The target was a PE domain-containing protein from Glycomyces, or possibly one domain of it.

Target sequence: MSELQIDPDQLDKAGTGIEGASEQLAQALEEFRATIEGIGDAAGGDEIGGLIGDAHQLIYESAMETFEDAVQSLADAGFDVRDFGVQHQAADDAIAKLFAGLQGEIGGGS

Starting binder sequence: SNGKKAILDAIDKMQQALADLRAASKNARSVVDNSPLSDDDKKEILAPLDKMEKIITELEKEVAELKKEVENS

Structure prediction before any mutation:
Amino acid sequence: MSELQIDPDQLDKAGTGIEGASEQLAQALEEFRATIEGIGDAAGGDEIGGLIGDAHQLIYESAMETFEDAVQSLADAGFDVRDFGVQHQAADDAIAKLFAGLQGEIGGGS
Amino acid sequence: SNGKKAILDAIDKMQQALADLRAASKNARSVVDNSPLSDDDKKEILAPLDKMEKIITELEKEVAELKKEVENS
């Protein structure tokens, strides 16, 4: 049958680690955004402020949507790996409980 | 179908997302480097980008190790 042959604990730990790292990545991305926006806000409307505003817009248009989409995709996939590990452990537990129940019934059959 | 295929599909999506992050980071770094921003402002923006690139590198290693473990199961 198509059961996983890898340790469910390893899947859980790997998925949890990836989810945690994706949260750190999302935090760093927010720092990046806030820093760019803070510089753009401080620039004002003069000639230098116009150039800084253009740089802010170029970064946002060229990269931020890709960053956000990729971070979300990474977090979703990390959750999926963790969830597969948890579901695999739960199925093994249910099978073990079933066998324990069957042994109890056989022993009590008189 | 089987859980191994589903996990490998998730791993492939992680690797694609990491490649996209790496490309976006390289592009953002180039825009900052070529901007008219002051050297101090460039350093300020590049610091969180450096943090992101370190995390991307760590994740690339962890995902590659997970892929190897799943493929060998």
């Amino acid at each position: 049958m198509s059961e996983l042959q890898i340790d469910p604990d390893q899947l859980d730990k790997a998925g949890t680690g990836i989810e945690g790292a994706s949260e750190q990545l999302a935090q760093a991305l927010e720092e990046f955004r806030a820093t760019i926006e803070g510089i753009g806000d401080a620039a004002g409307g003069d000639e230098i402020g116009g150039l800084i505003g253009d740089a802010h817009q170029l970064i946002y248009e060229s990269a931020m949507e890709t960053f956000e989409d990729a971070v979300q995709s990474l977090a979703d996939a990390g959750f999926d790996v963790r969830d597969f590990g948890v579901q695999h452990q739960a199925a093994d537990d249910a099978i073990a409980k079933l066998f324990a129940g069957l042994q109890g019934e056989i022993g009590g059959g008189s | 179908s089987n859980g191994k295929k589903a996990i490998l599909d998730a791993i492939d999506k992680m690797q694609q997302a990491l490649a996209d992050l790496r490309a976006a980071s390289k592009n953002a770094r180039s825009v900052v480097d070529n901007s008219p921003l002051s050297d101090d402002d460039k350093k300020e923006i590049l610091a969180p980008l450096d943090k992101m690139e370190k995390i991307i590198t760590e994740l690339e290693k962890e995902v590659a190790e997970l892929k190897k473990e799943v493929e060998n199961s």

All structures and effects on binding described here were predicted computationally, not measured.

Round 1 tested G3E+E44K. In the binder, Gly3 had no lasting target contact, and Glu44 grazed target Thr35 and Ile39. The modelled interface improved, and both changes entered the parent sequence. Glu3 lightly touched target His88, while Lys44 grazed only Thr35. These faint contacts did not explain the gain, and neither change could be credited alone.

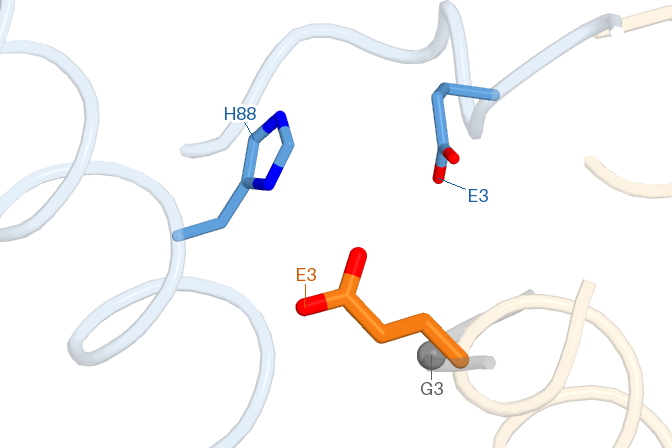
G3E near target Glu3 and His88, with the old side chain in gray, the new one in orange and target residues in blue. Here and below, any dashes link polar atoms that lie close in one sampled model; the text goes by what most predictions agree on, which may be fewer bonds.

Round 2 introduced I7Y in the first helix, where Ile7 lay against target Leu4, Leu11 and Phe84. A large predicted loss followed. Tyr7 formed a hydrogen bond to the Phe84 backbone but no longer reached Leu11, suggesting that a polar bond could not replace aliphatic packing here.

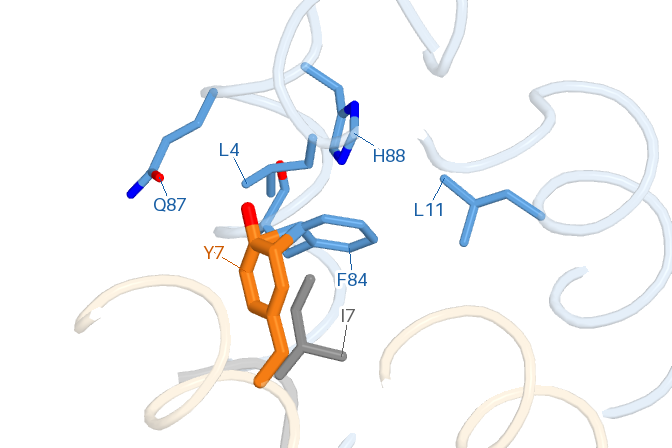
I7Y with target Leu4, Leu11 and Phe84.

In round 3, S73Y replaced the binder's C-terminal serine, which rested on target Gln5 and Ile6. The change was computed to be strongly unfavorable. No reliable pose emerged, so crowding by the aromatic ring remained only a guess.

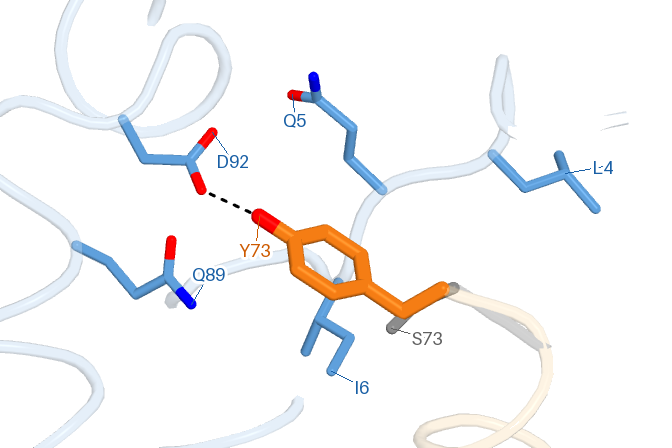
S73Y near target Leu4, Gln5 and Ile6.

Round 4 made E3Q, at the binder glutamate that brushed target His88. Predicted binding was essentially unchanged, and Glu3 was retained. Gln3 sat more closely against His88; the negative charge appeared dispensable.

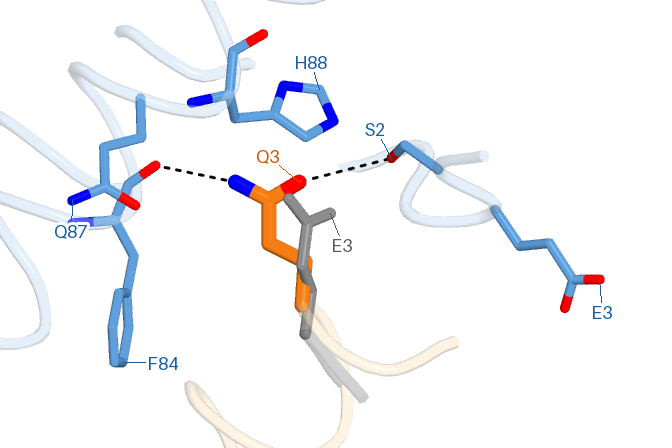
E3Q with target Ser2, Phe84 and His88.

Round 5 examined A24W, at a first-helix alanine nestled against target Thr66 and Phe67. The modelled interaction got weaker. Trp24 reached target Leu29, Phe32, Ile59 and Tyr60, but the pose shifted: binder Ala6 and Ile7 lost target Phe84, and binder Met14 lost target Val81. The indole probably fitted only by displacing the helix.

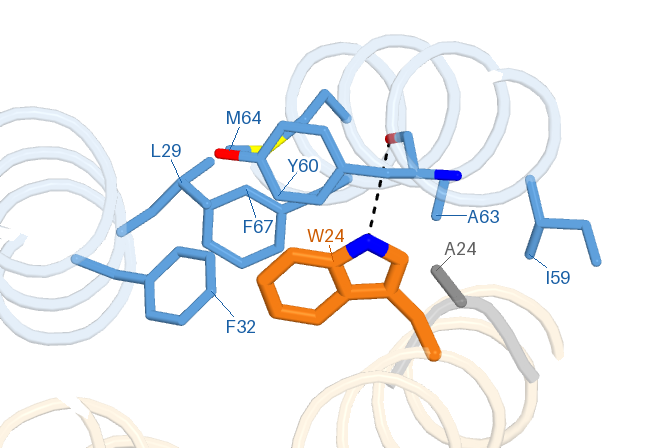
A24W with target Leu29, Phe32, Ile59, Tyr60 and Phe67.

Round 6 combined V31I+I55A. Binder Val31 contacted target Leu58 and Ile59, while Ile55, in the second helix, contacted target Gln24 and Leu25. The pair was predicted to impair binding severely, and the complex could not be modelled with confidence. Removing hydrophobic surface at position 55 was a plausible cause, although the change at 31 could also have contributed.

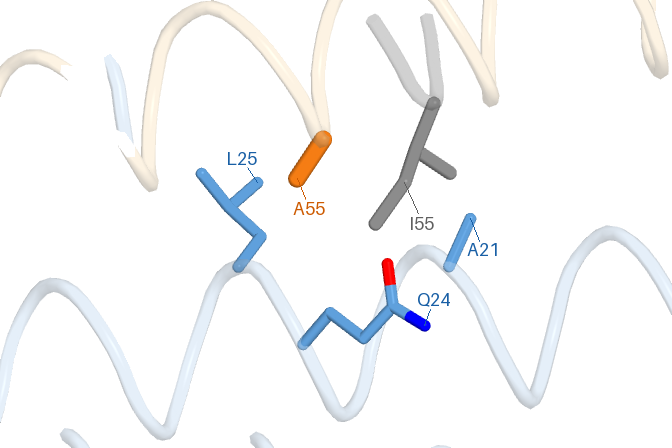
I55A with target Ala21, Gln24 and Leu25.

V32I+E69W followed in round 7. Binder Val32 only skimmed target Ile59, and Glu69 skimmed target Ile6 and Gln10. The modelled interface deteriorated. Ile32 met target Phe32 and binder Glu3 settled against target His88, but Trp69 found no steady partner and binder Val31 lost target Leu58. An unburied tryptophan may have offset any added packing.

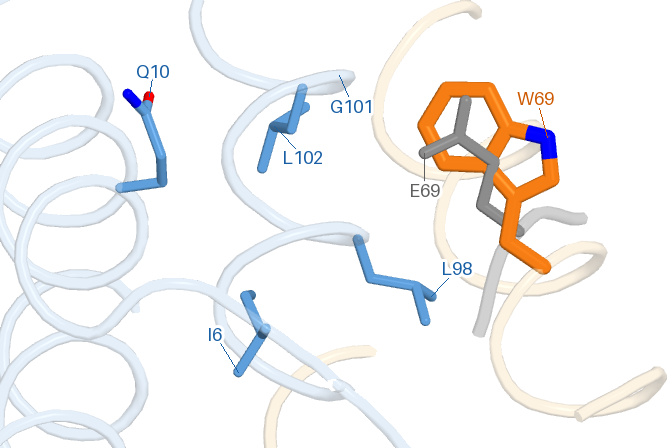
E69W with target Ile6, Gln10 and Leu98.

Round 8 paired L21I+I45F. Binder Leu21 lay on target Phe67 and Ala70, and Ile45 on target Phe32, Ile36 and Ile39. The result was a large predicted loss, with no trustworthy pose. Both sites remained hydrophobic, so altered branching or added bulk may have spoiled the fit.

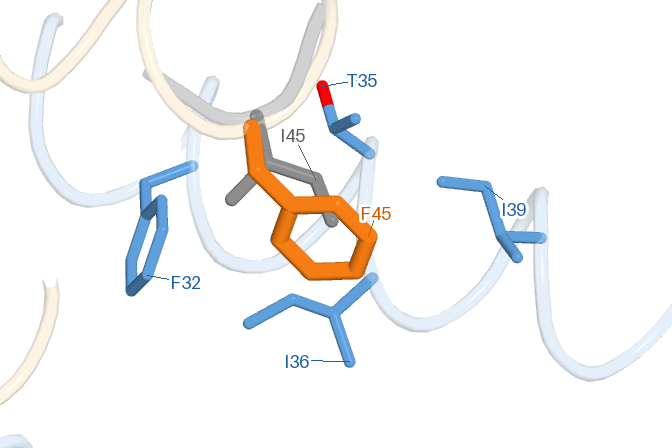
I45F with target Phe32, Thr35, Ile36 and Ile39.

In round 9, N72Q lengthened a second-helix residue that had no persistent target contact. The change was computed to be neutral and was not kept. Gln72 likewise stayed clear of the target, consistent with a position outside the interface.

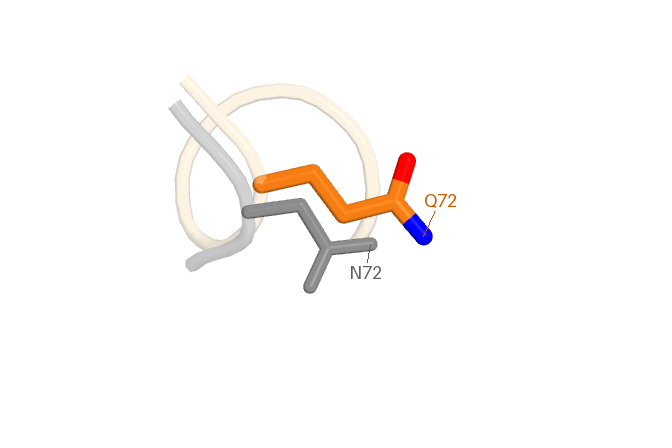
N72Q, with no target residue near enough to be drawn.

Round 10 tested D39P+M52I in the second helix. Asp39 had no stable target partner, whereas Met52 fitted among target Leu25, Ala28, Leu29 and Phe67. Together the changes were computed to be unfavorable. Pro39 remained away from the target, and Ile52 kept the methionine's partners and added Phe32, so the contacts did not account for the loss. Proline or a β-branched residue may have strained the helix.

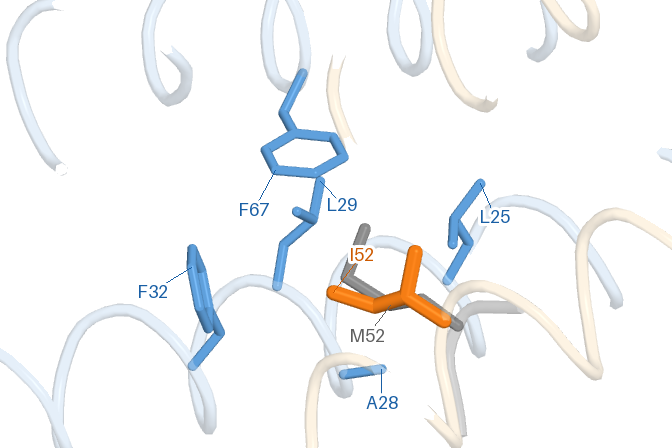
M52I with target Leu25, Ala28, Leu29, Phe32 and Phe67.

Round 11 applied M52F+I55V to the same methionine and to the binder isoleucine resting on target Gln24 and Leu25. The modelled interaction weakened. Phe52 lost target Leu29, Val55 lost Gln24, and binder Pro36 parted from target Leu51. A rigid ring and a shortened neighbor probably matched this surface less well, though their effects were not separated.

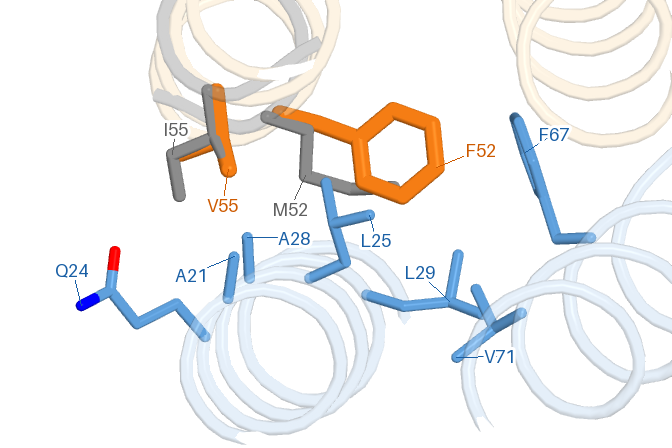
M52F+I55V with target Gln24, Leu25, Ala28, Leu29 and Phe67.

Round 12 introduced A28L in the first helix, where the alanine made only glancing contact with target Phe32, Ala63 and Phe67. This gave a predicted gain, and Leu28 joined the parent sequence. It packed against target Phe32, Tyr60, Ala63 and Met64, apparently filling a hydrophobic space that alanine left open. Nearby, binder Val31 exchanged target Leu58 for His56 and Tyr60, and Val32 gained target Phe32, while binder Ser25 and Leu37 lost target Phe67 and Ile52, respectively.

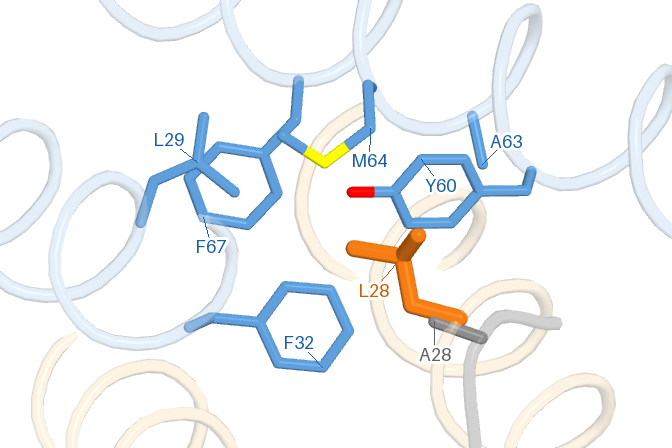
A28L with target Phe32, Tyr60, Ala63 and Met64.

Round 13 combined K13R+S35L. Lys13, in the first helix, grazed target Ala77, and Ser35, in the loop between the binder's helices, touched target Ile52. The pair was predicted to improve binding and was carried forward. Arg13 lay along Ala77 and formed a salt bridge with target Asp80, while Leu35 covered target Ile36, Leu51 and Ile52. Binder Leu37 gained target Ile39, and Val31 lost target His56. Charge pairing, hydrophobic burial or both could have been responsible.

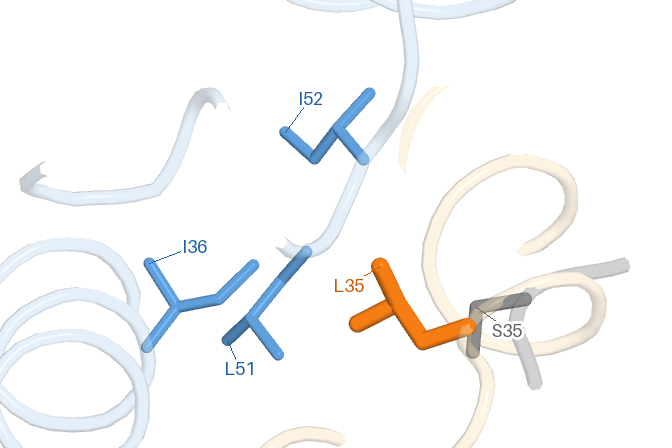
S35L with target Ile36, Leu51 and Ile52.

In round 14, D33N altered a first-helix aspartate without steady target contact. The modelled interface was about as good as before, and Asp33 stayed. Asn33 also found no partner, suggesting that this charge mattered little.

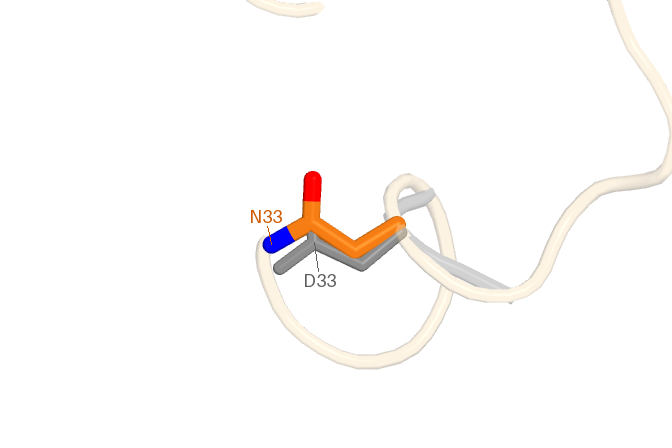
D33N, with no target residue close enough to be shown.

Round 15 made I7L, where binder Ile7 now contacted target Leu11 and Phe84. There was no appreciable predicted effect, and isoleucine was retained. Leu7 touched target Leu4, Leu11 and Val81 but not Phe84. Unlike tyrosine, it preserved aliphatic packing on Leu11, which may explain why it was tolerated.

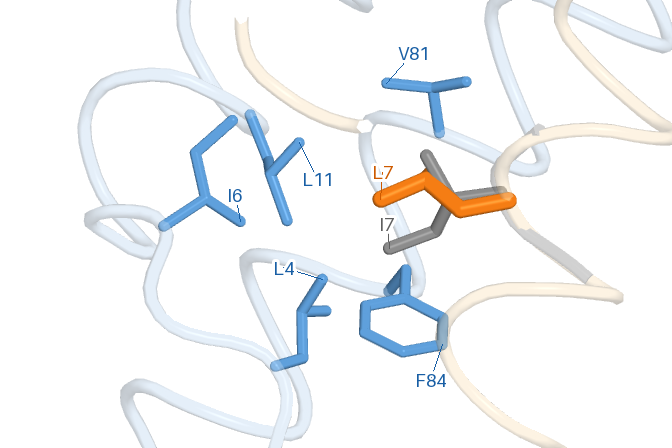
I7L with target Leu4, Leu11, Val81 and Phe84.

Round 16 tested K4R+A17L in the first helix. Lys4 rested on target Leu4, and Ala17 on target Ala70 and Leu74. The modelled interface deteriorated. Arg4 kept Leu4 and Leu17 added target Ser73; binder Ile56 and Leu59 gained target Phe67 and Ile18, respectively, but Arg13 lost its packing on target Ala77. The leucine may have crowded a close helix contact, although it was not tested alone.

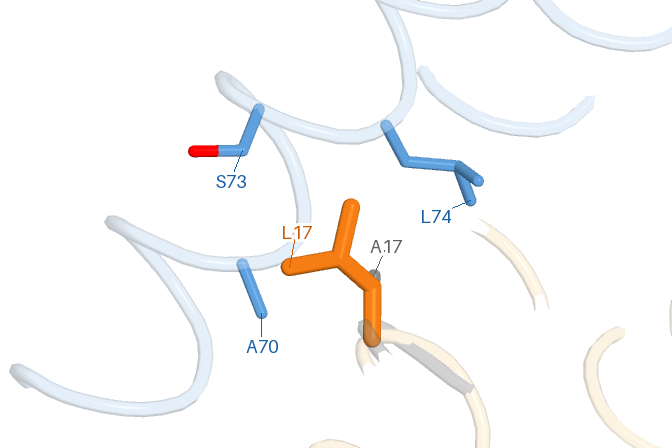
A17L with target Ala70, Ser73 and Leu74.

The best design carried G3E+K13R+A28L+S35L+E44K. It had a confidently modelled interface and a large predicted gain over the starting binder.

Final binder sequence: SNEKKAILDAIDRMQQALADLRAASKNLRSVVDNLPLSDDDKKKILAPLDKMEKIITELEKEVAELKKEVENS

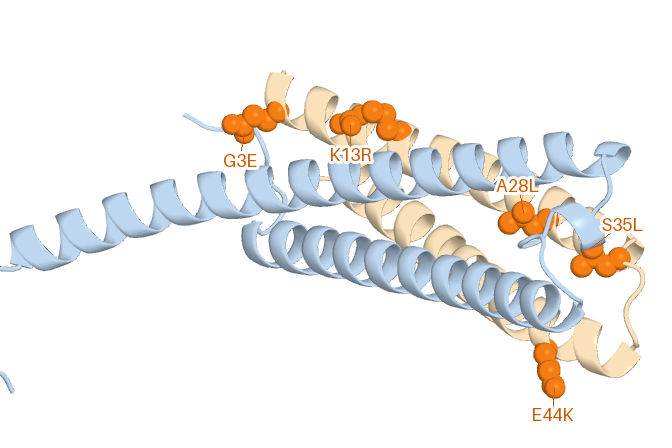
The whole final complex, with the target in pale blue, the binder in pale orange and side chains differing from the start as orange spheres.

Overall, the predictions favored fitted, mostly aliphatic side chains along the target's hydrophobic helical face. On the binder's first helix, these were isoleucine or leucine at 7 against target Leu11, Met14 against target Leu74 and Val81, and Leu21 against target Phe67. Leucine at 28, facing target Phe32, Tyr60 and Met64, was the only change shown to be favorable by itself. On the second helix, binder Ile45, Met52 and Ile55 covered the target from Gln24 to Ile39, and no variant replacing them matched the parent sequence. Binder Arg13 opposite target Asp80 and Leu35 beside target Ile36, Leu51 and Ile52 were favored as a pair, as were binder Glu3 and Lys44. Conservative polar changes at binder positions 3, 33 and 72 made little difference.

The predictions disfavored large aromatics at binder positions 7, 24 and 73 and, less certainly, enlarging Ala17 or shortening Ile55. Added bulk appeared useful where it filled an open hydrophobic space without displacing the binder.